# Mutating a nanobody against an anti-sigma factor antagonist

The target is an anti-sigma factor antagonist from Nitrospinota.

Target sequence: MASQGIEIAKANNNGIVSLSLKGYMDMNSSPDVREVLTQHFGGGTKAIIVDLSEVPYIDSSGIATLVEGLQWSHSSEKKFRLVGLTPTVKDIFEIARLLQVFEVFGTLEEATQGV

Starting nanobody, numbered sequentially along the chain: EVQLVESGGGLVKPGGSLRLSCAASGFTFMISPMAWFRQAPGKEREFVSKIDFDGSTEYADSVKGRFTISRDNAKNSLYLQMNSLRAEDTAVYYCARELLGPHGSRFIWGQGTLVTVSS

Modelled complex:
């Protein structure tokens, strides 16, 4: 199985699931992220928070994976929030006009408030 | 509430053209996959065309080369340009929003607009 490029650390605090990613979000790693996201869009999950602070680069495959998570959150009425966009990733989101669509926060602590 | 309101249907001669519009509200349009379906009298509703958030498109074989789906995210609108119309294109046309889930999807439907192709 795949391998290189992304580490995913998971935590669940009372229905607030955080996924901390380390590495590139690209064609090779995005399927692993998608699989983990799929596991958390059921049950008692209230919010999914994706921490991108250690993600130095994202391509179109990674963007599509995050858009899928947002689409799923709308159909399941769960919160979907992003944390810690690095400068390069933030620029990519701005060019794609996606910053206005996602809830984005500077820290995990900020992203868990109001959930 | 989600609303999908189709317009632009009417009576047209074979070989003619029509442009359908769908005004959408109540959801984040720009990231939503959108589709057109149609239902002819006595038949089941069938897929016509789909456009995803990234602009990629899909068409039923029966309409390829004649129909073009497009979207305008600034206006929250979906369009279907129908050219070279034939009698078999006569149907009620439905705008649809696809609600993607991790294990399958479902559709939210508009009320439909009637297209009649007849001499």
């Amino acid at each position: 199985m795949a391998s290189q490029g992304i580490e995913i650390a998971k935590a669940n605090n009372n229905g607030i699931v955080s996924l901390s990613l380390k590495g590139y979000m690209d064609m090779n790693s995005s399927p692993d992220v998608r699989e983990v996201l799929t596991q958390h869009f059921g049950g008692g999950t209230k919010a999914i928070i994706v921490d991108l602070s250690e993600v130095p680069y994202i391509d179109s495959s990674g963007i599509a994976t995050l858009v899928e998570g947002l689409q799923w959150s709308h159909s399941s009425e769960k919160k979907f929030r992003l944390v810690g966009l690095t400068p390069t990733v933030k620029d990519i989101f701005e060019i794609a006009r996606l910053l206005q669509v996602f809830e984005v926060f500077g820290t995990l602590e900020e992203a868990t408030q109001g959930v | 509430e989600v609303q999908l309101v189709e317009s632009g249907g009417g009576l047209v001669k074979p070989g003619g053209s029509l442009r359908l519009s769908c005004a959408a509200s109540g959801f984040t349009f720009m990231i939503s996959p959108m589709a057109w379906f149609r239902q002819a009298p006595g038949k089941e509703r069938e897929f016509v065309s789909k456009i995803d958030f990234d602009g990629s498109t899909e068409y039923a074989d029966s309409v390829k080369g004649r129909f073009t789906i497009s979207r305008d995210n600034a206006k929250n609108s979906l369009y279907l340009q129908m050219n070279s119309l034939r009698a078999e294109d006569t149907a009620v046309y439905y705008c649809a929003r696809e609600l993607l889930g991790p294990h399958g999807s479902r559709f939210i439907w508009g009320q439909g607009t009637l297209v009649t192709v007849s001499s």

Every structure and binding outcome here comes from prediction, with nothing measured in a lab.

## Round 1: Ile31Lys/Arg97Leu/His103Tyr

Q: How would Ile31Lys/Arg97Leu/His103Tyr change the binder's engagement with the target?

A: It greatly weakens predicted engagement, so the starting design remains the current lead. The binder's Ile31, in the CDR1 loop, rests against target Val67 and Leu70, and its backbone hydrogen-bonds to target Gln71. In CDR3, binder Arg97 and His103 only graze the target. The variant has no reliable placement. Putting a charged lysine on a hydrophobic patch is a plausible cause, though the three mutations can't be separated.

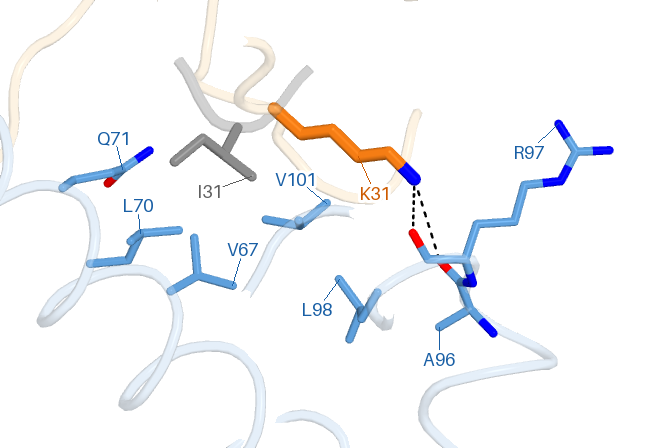
Ile31Lys, with the old side chain in gray, the new one in orange, and target residues including Val67, Leu70 and Gln71 in blue. In every panel, a dashed line is a polar contact in that particular model; the text follows the consensus of the predictions, so the two can differ.

## Round 2: Ile31Pro/Arg97Asn/Arg106Leu

Q: What happens to binding if we go with Ile31Pro/Arg97Asn/Arg106Leu?

A: Predicted binding gets much weaker, and no dependable complex emerges. Proline constrains the backbone and lacks an amide hydrogen, so it could disturb both Ile31's packing and its bond to target Gln71. Replacing the two CDR3 arginines, which brush target His74 and Ser75, may also matter.

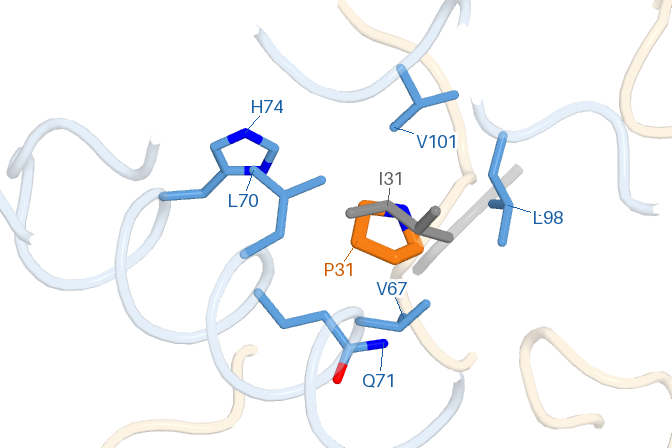
Ile31Pro overlaid on the current lead's pose, near target Val67, Leu70 and Gln71.

## Round 3: Ile31Val/Leu100Ile/Pro102Tyr

Q: Does Ile31Val/Leu100Ile/Pro102Tyr reduce binding to the target?

A: Yes, it sharply reduces predicted binding. Besides trimming Ile31, it alters two CDR3 contacts. Binder Leu100 lies against target Gln71 and makes a backbone hydrogen bond to Ser75, while binder Pro102 sits on target Thr38 and Trp72. Proline to tyrosine is the most drastic swap, but the variant's position is too uncertain to show what fails.

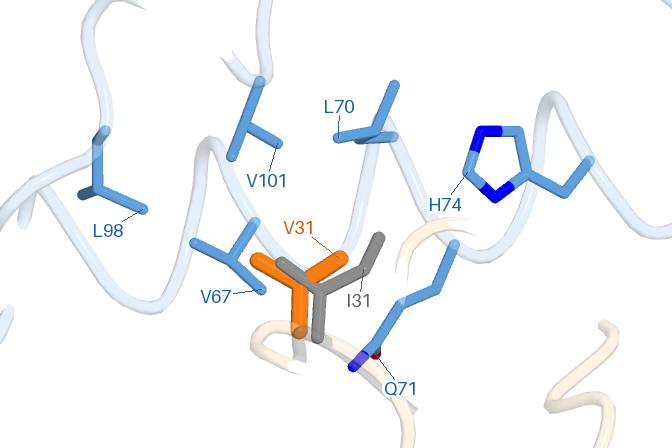
Ile31Val beside target Val67, Leu70 and Gln71.

## Round 4: Ile31Thr

Q: Which label fits Ile31Thr: beneficial, detrimental or neutral?

A: Strongly detrimental in the prediction, with no convincing bound arrangement. Threonine branches like isoleucine but is shorter and carries a hydroxyl. This single mutation suggests that branching alone isn't enough for the nonpolar surface of target Val67 and Leu70.

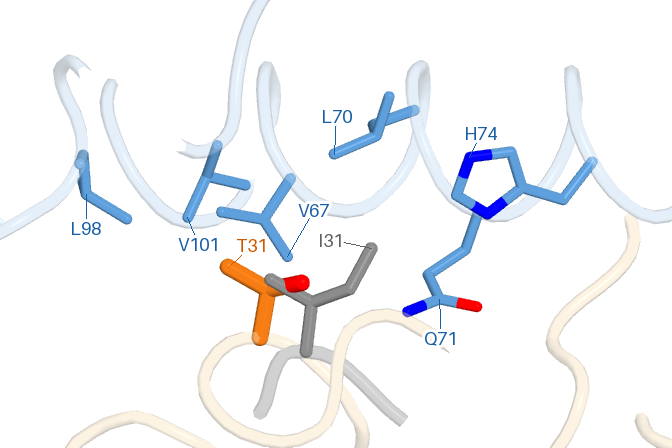
Ile31Thr with target Val67, Leu70, Gln71 and His74.

## Round 5: Pro102Trp

Q: How does Pro102Trp fare compared with the current lead?

A: It is predicted to fare far worse. Proline's compact ring fits against target Thr38 and Trp72, whereas the tryptophan variant can't be placed with confidence. The larger ring may not fit, or CDR3 may need proline's stiffness.

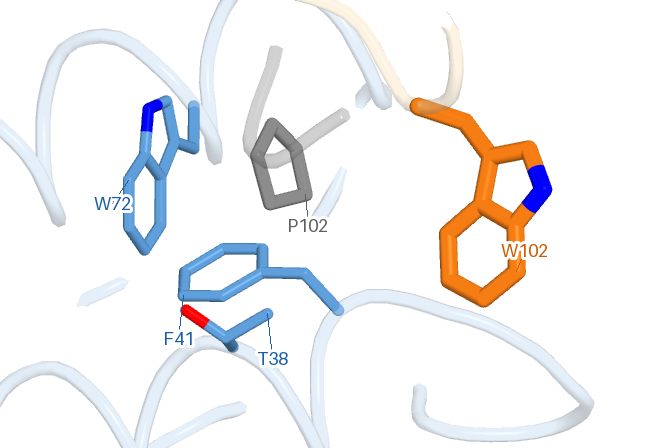
Pro102Trp overlaid on the current lead's pose, near target Thr38, Phe41 and Trp72.

## Round 6: Thr28Tyr

Q: Is Thr28Tyr predicted to strengthen or weaken binding?

A: It is predicted to weaken it greatly. Binder Thr28, in CDR1, only skims target His74 and Val101, yet with tyrosine the complex becomes uncertain. Such light contacts don't explain the loss, though the added bulk might disturb the loop.

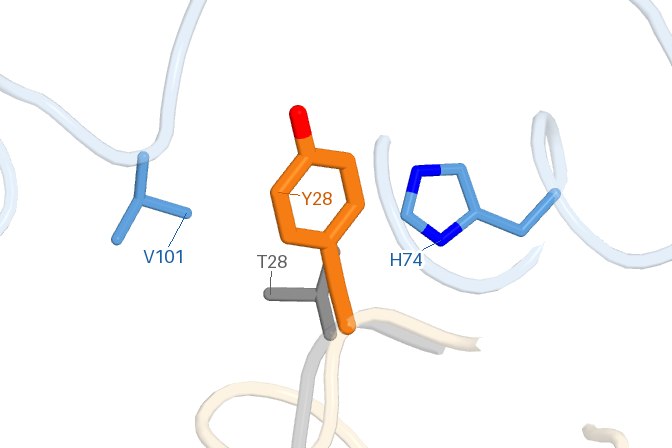
Thr28Tyr beside target His74 and Val101.

## Round 7: Ile31Ala

Q: How would Ile31Ala change engagement with the target?

A: It weakens computed engagement, though less severely than threonine does. The variant's contacts can't be reliably modelled. Alanine is nonpolar, but its lone methyl probably can't cover target Val67 and Leu70 as isoleucine does.

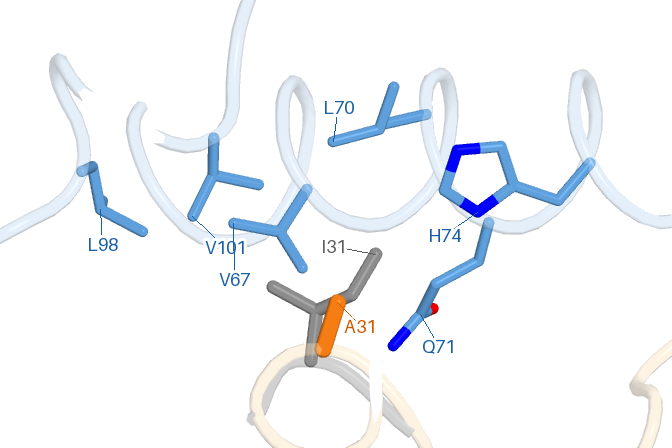
Ile31Ala superimposed on the current lead's pose, with target Val67, Leu70 and Gln71.

## Round 8: Ile31Val/Phe53Gly/Leu99Asn

Q: What happens to binding with Ile31Val/Phe53Gly/Leu99Asn?

A: Modelled binding gets much weaker, leaving no trustworthy placement. Binder Phe53, in CDR2, covers target Ala64 and Val67, and binder Leu99, in CDR3, leans on target Ser75. With Ile31 shortened too, all three loops lose hydrophobic surface. That probably accounts for the drop, but each mutation's share is unknown.

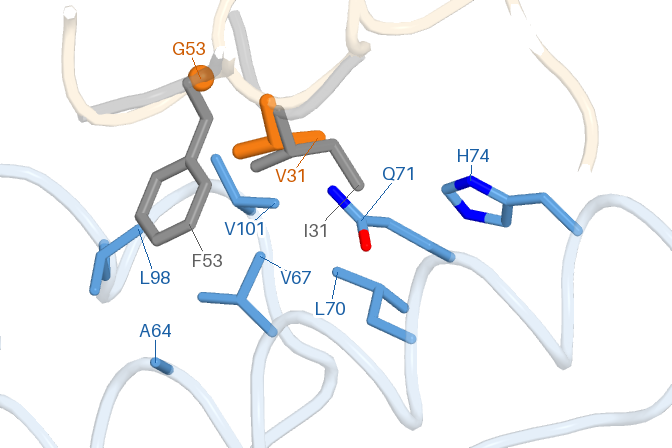
Ile31Val and Phe53Gly overlaid on the current lead's pose, near target Ala64, Val67 and Leu70.

## Round 9: Leu100Thr

Q: Does Leu100Thr reduce binding to the target?

A: No, it greatly increases predicted binding, and this variant becomes the current lead. Threonine keeps the backbone hydrogen bond to target Ser75 but gives up leucine's packing against Gln71. Elsewhere, binder Pro33 now meets that glutamine, and binder Ile31 reaches target His74 and Val101. A smaller, more polar residue in CDR3 may let CDR1 settle more snugly.

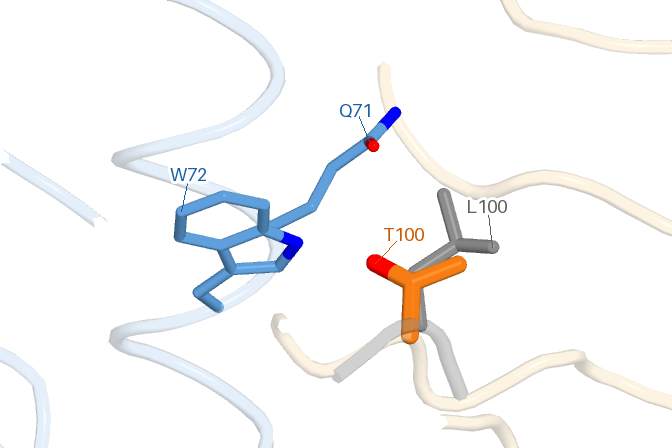
Leu100Thr beside target Gln71 and Trp72.

## Round 10: Met30Arg

Q: Is Met30Arg best labelled beneficial, detrimental or neutral?

A: Neutral in the prediction, so it isn't carried forward. At this CDR1 position, arginine keeps methionine's contacts with target Arg97 and Val101 and adds a hydrogen bond to the backbone of target Arg97. The cost of bringing two positive side chains together may offset that bond.

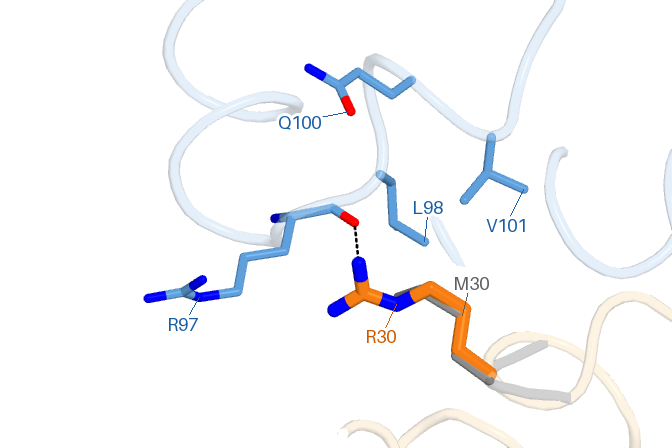
Met30Arg with target Arg97, Leu98, Gln100 and Val101.

## Round 11: Pro102Arg

Q: Briefly, how does Pro102Arg fare compared with the current lead?

A: It is expected to fare far worse, and no clear binding arrangement emerges. Flexible, charged arginine is very different from tryptophan, yet both do badly here. That suggests proline's small, rigid ring is what suits the surface around target Trp72.

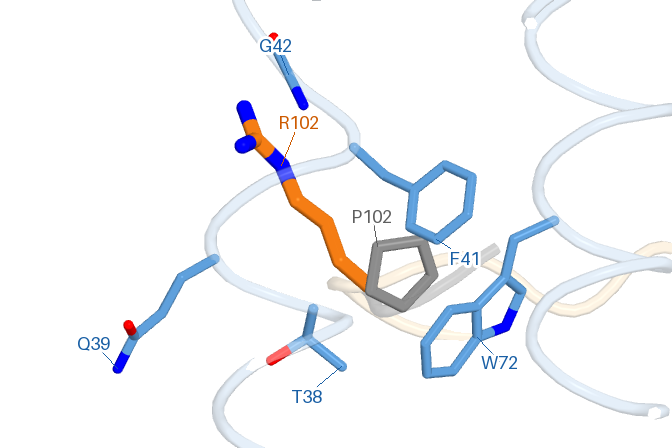
Pro102Arg near target Thr38, Phe41 and Trp72.

## Round 12: Arg106Tyr

Q: Is Arg106Tyr predicted to strengthen or weaken binding?

A: It is predicted to weaken it. In the current lead, CDR3's Arg106 hydrogen-bonds to the backbone of target Ser75, a residue that tyrosine only brushes. The lost bond need not be the cause, since a stiff aromatic ring may itself sit awkwardly here.

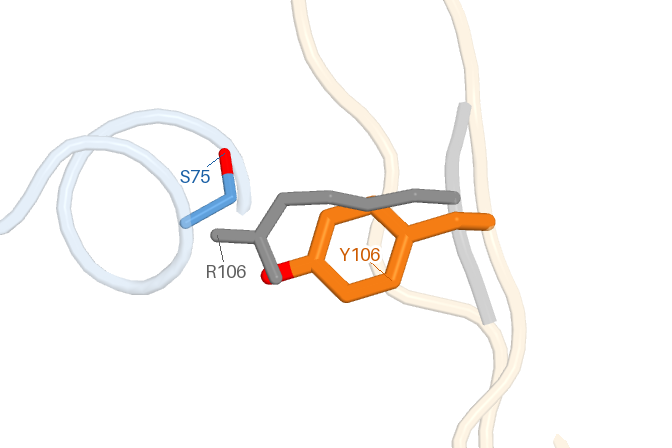
Arg106Tyr beside target Ser75.

## Round 13: Ile31His

Q: How would Ile31His change the binder's engagement?

A: It greatly weakens predicted engagement. Binder Ile31 now nestles against target Leu70, His74 and Val101 while keeping its backbone bond to Gln71. With histidine, the binder has no well-defined position. A flat, polar ring seems a poor match for this largely hydrophobic spot.

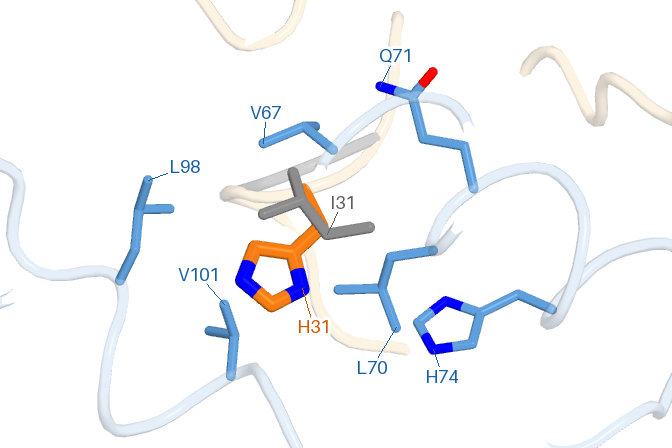
Ile31His superimposed on the current lead's pose, with target Leu70, His74 and Val101.

## Round 14: Arg106Asn

Q: What happens to binding if we go with Arg106Asn?

A: Very little: predicted binding is roughly unchanged, and the current lead keeps arginine. Asparagine makes no lasting contact with the target, so the bond to Ser75 goes, and binder Ile31 also loses its contact with target His74. The bond therefore looks dispensable, which points to tyrosine's own bulk or shape as the problem in round 12.

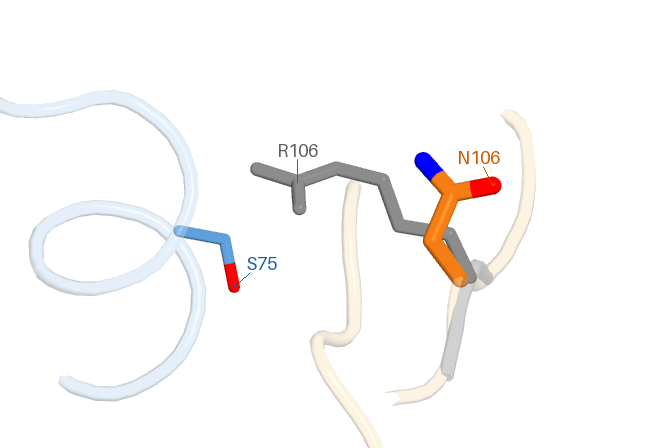
Arg106Asn with target Ser75.

## Round 15: Gly101Ser

Q: Does Gly101Ser reduce binding?

A: No, it increases predicted binding and joins Leu100Thr in the current lead. Like glycine, serine at this CDR3 position only grazes target Trp72 and Ser75, so direct contacts don't explain the gain. However, binder Asp52 forms a new hydrogen bond to target Gln71. Replacing flexible glycine may steady the loop and adjust how the binder sits.

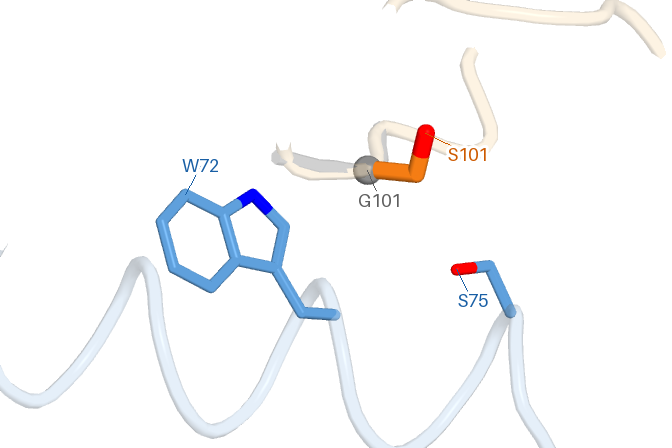
Gly101Ser beside target Trp72 and Ser75.

## Round 16: Met30Ile/Phe53Trp/Ser101Thr

Q: How does Met30Ile/Phe53Trp/Ser101Thr fare compared with the current lead?

A: It is predicted to fare better, and all three mutations are kept. Binder Trp53 retains the contacts with target Ala64 and Val67 and extends to Leu98. Binder Ile30 stays on target Val101 but lets go of target Arg97, while binder Thr101 skims the surface just as serine does. Binder Ile31 also gains packing against target Gln71. Tryptophan's wider hydrophobic coverage could contribute, but no variant isolates it.

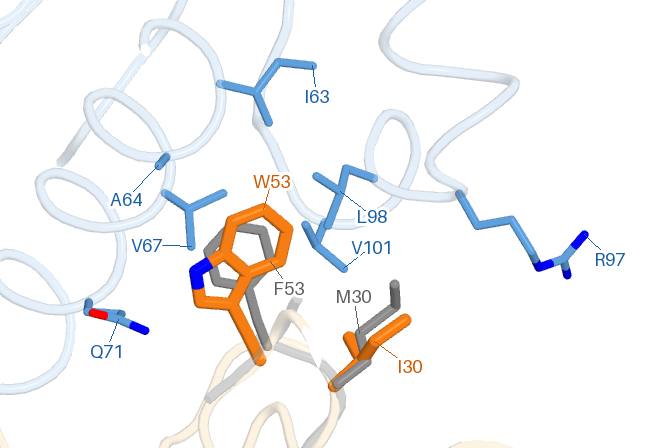
Phe53Trp and Met30Ile with target Ala64, Val67, Arg97, Leu98 and Val101.

## What this target wants from a binder

The best design overall carries Met30Ile/Phe53Trp/Leu100Thr/Gly101Thr. It is predicted to bind far better than the start, with a confidently modelled interface.

Final sequence: EVQLVESGGGLVKPGGSLRLSCAASGFTFIISPMAWFRQAPGKEREFVSKIDWDGSTEYADSVKGRFTISRDNAKNSLYLQMNSLRAEDTAVYYCARELTTPHGSRFIWGQGTLVTVSS

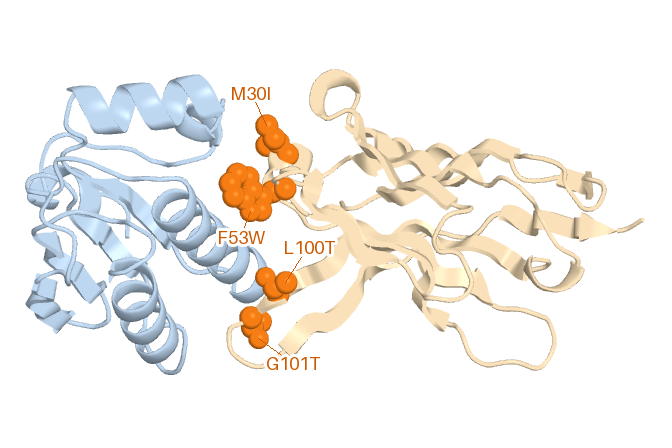
The final complex, with the target in pale blue, the binder in pale orange and side chains that differ from the start as orange spheres.

The predictions favor hydrophobic coverage of the target's helical surface at Ala64, Val67, Leu70, Leu98 and Val101. Binder Ile31 is central, flanked by a large aromatic at position 53 and, at the more tolerant position 30, a side chain that can rest on target Val101. Target Gln71 is met by binder Pro33 and by hydrogen bonds from Asp52 and the Ile31 backbone.

In CDR3, they favor Pro102 against target Thr38, Phe41 and Trp72, threonine over leucine at 100 with its backbone bonded to target Ser75, and a small hydroxyl-bearing residue at 101. Binder Leu99 and Arg106 also contact Ser75, although asparagine serves about as well at 106.

On the binder, the predictions argue against polar or much smaller residues at 31, large replacements for Pro102, tyrosine at 28 or 106, and stripping hydrophobic surface from several loops at once.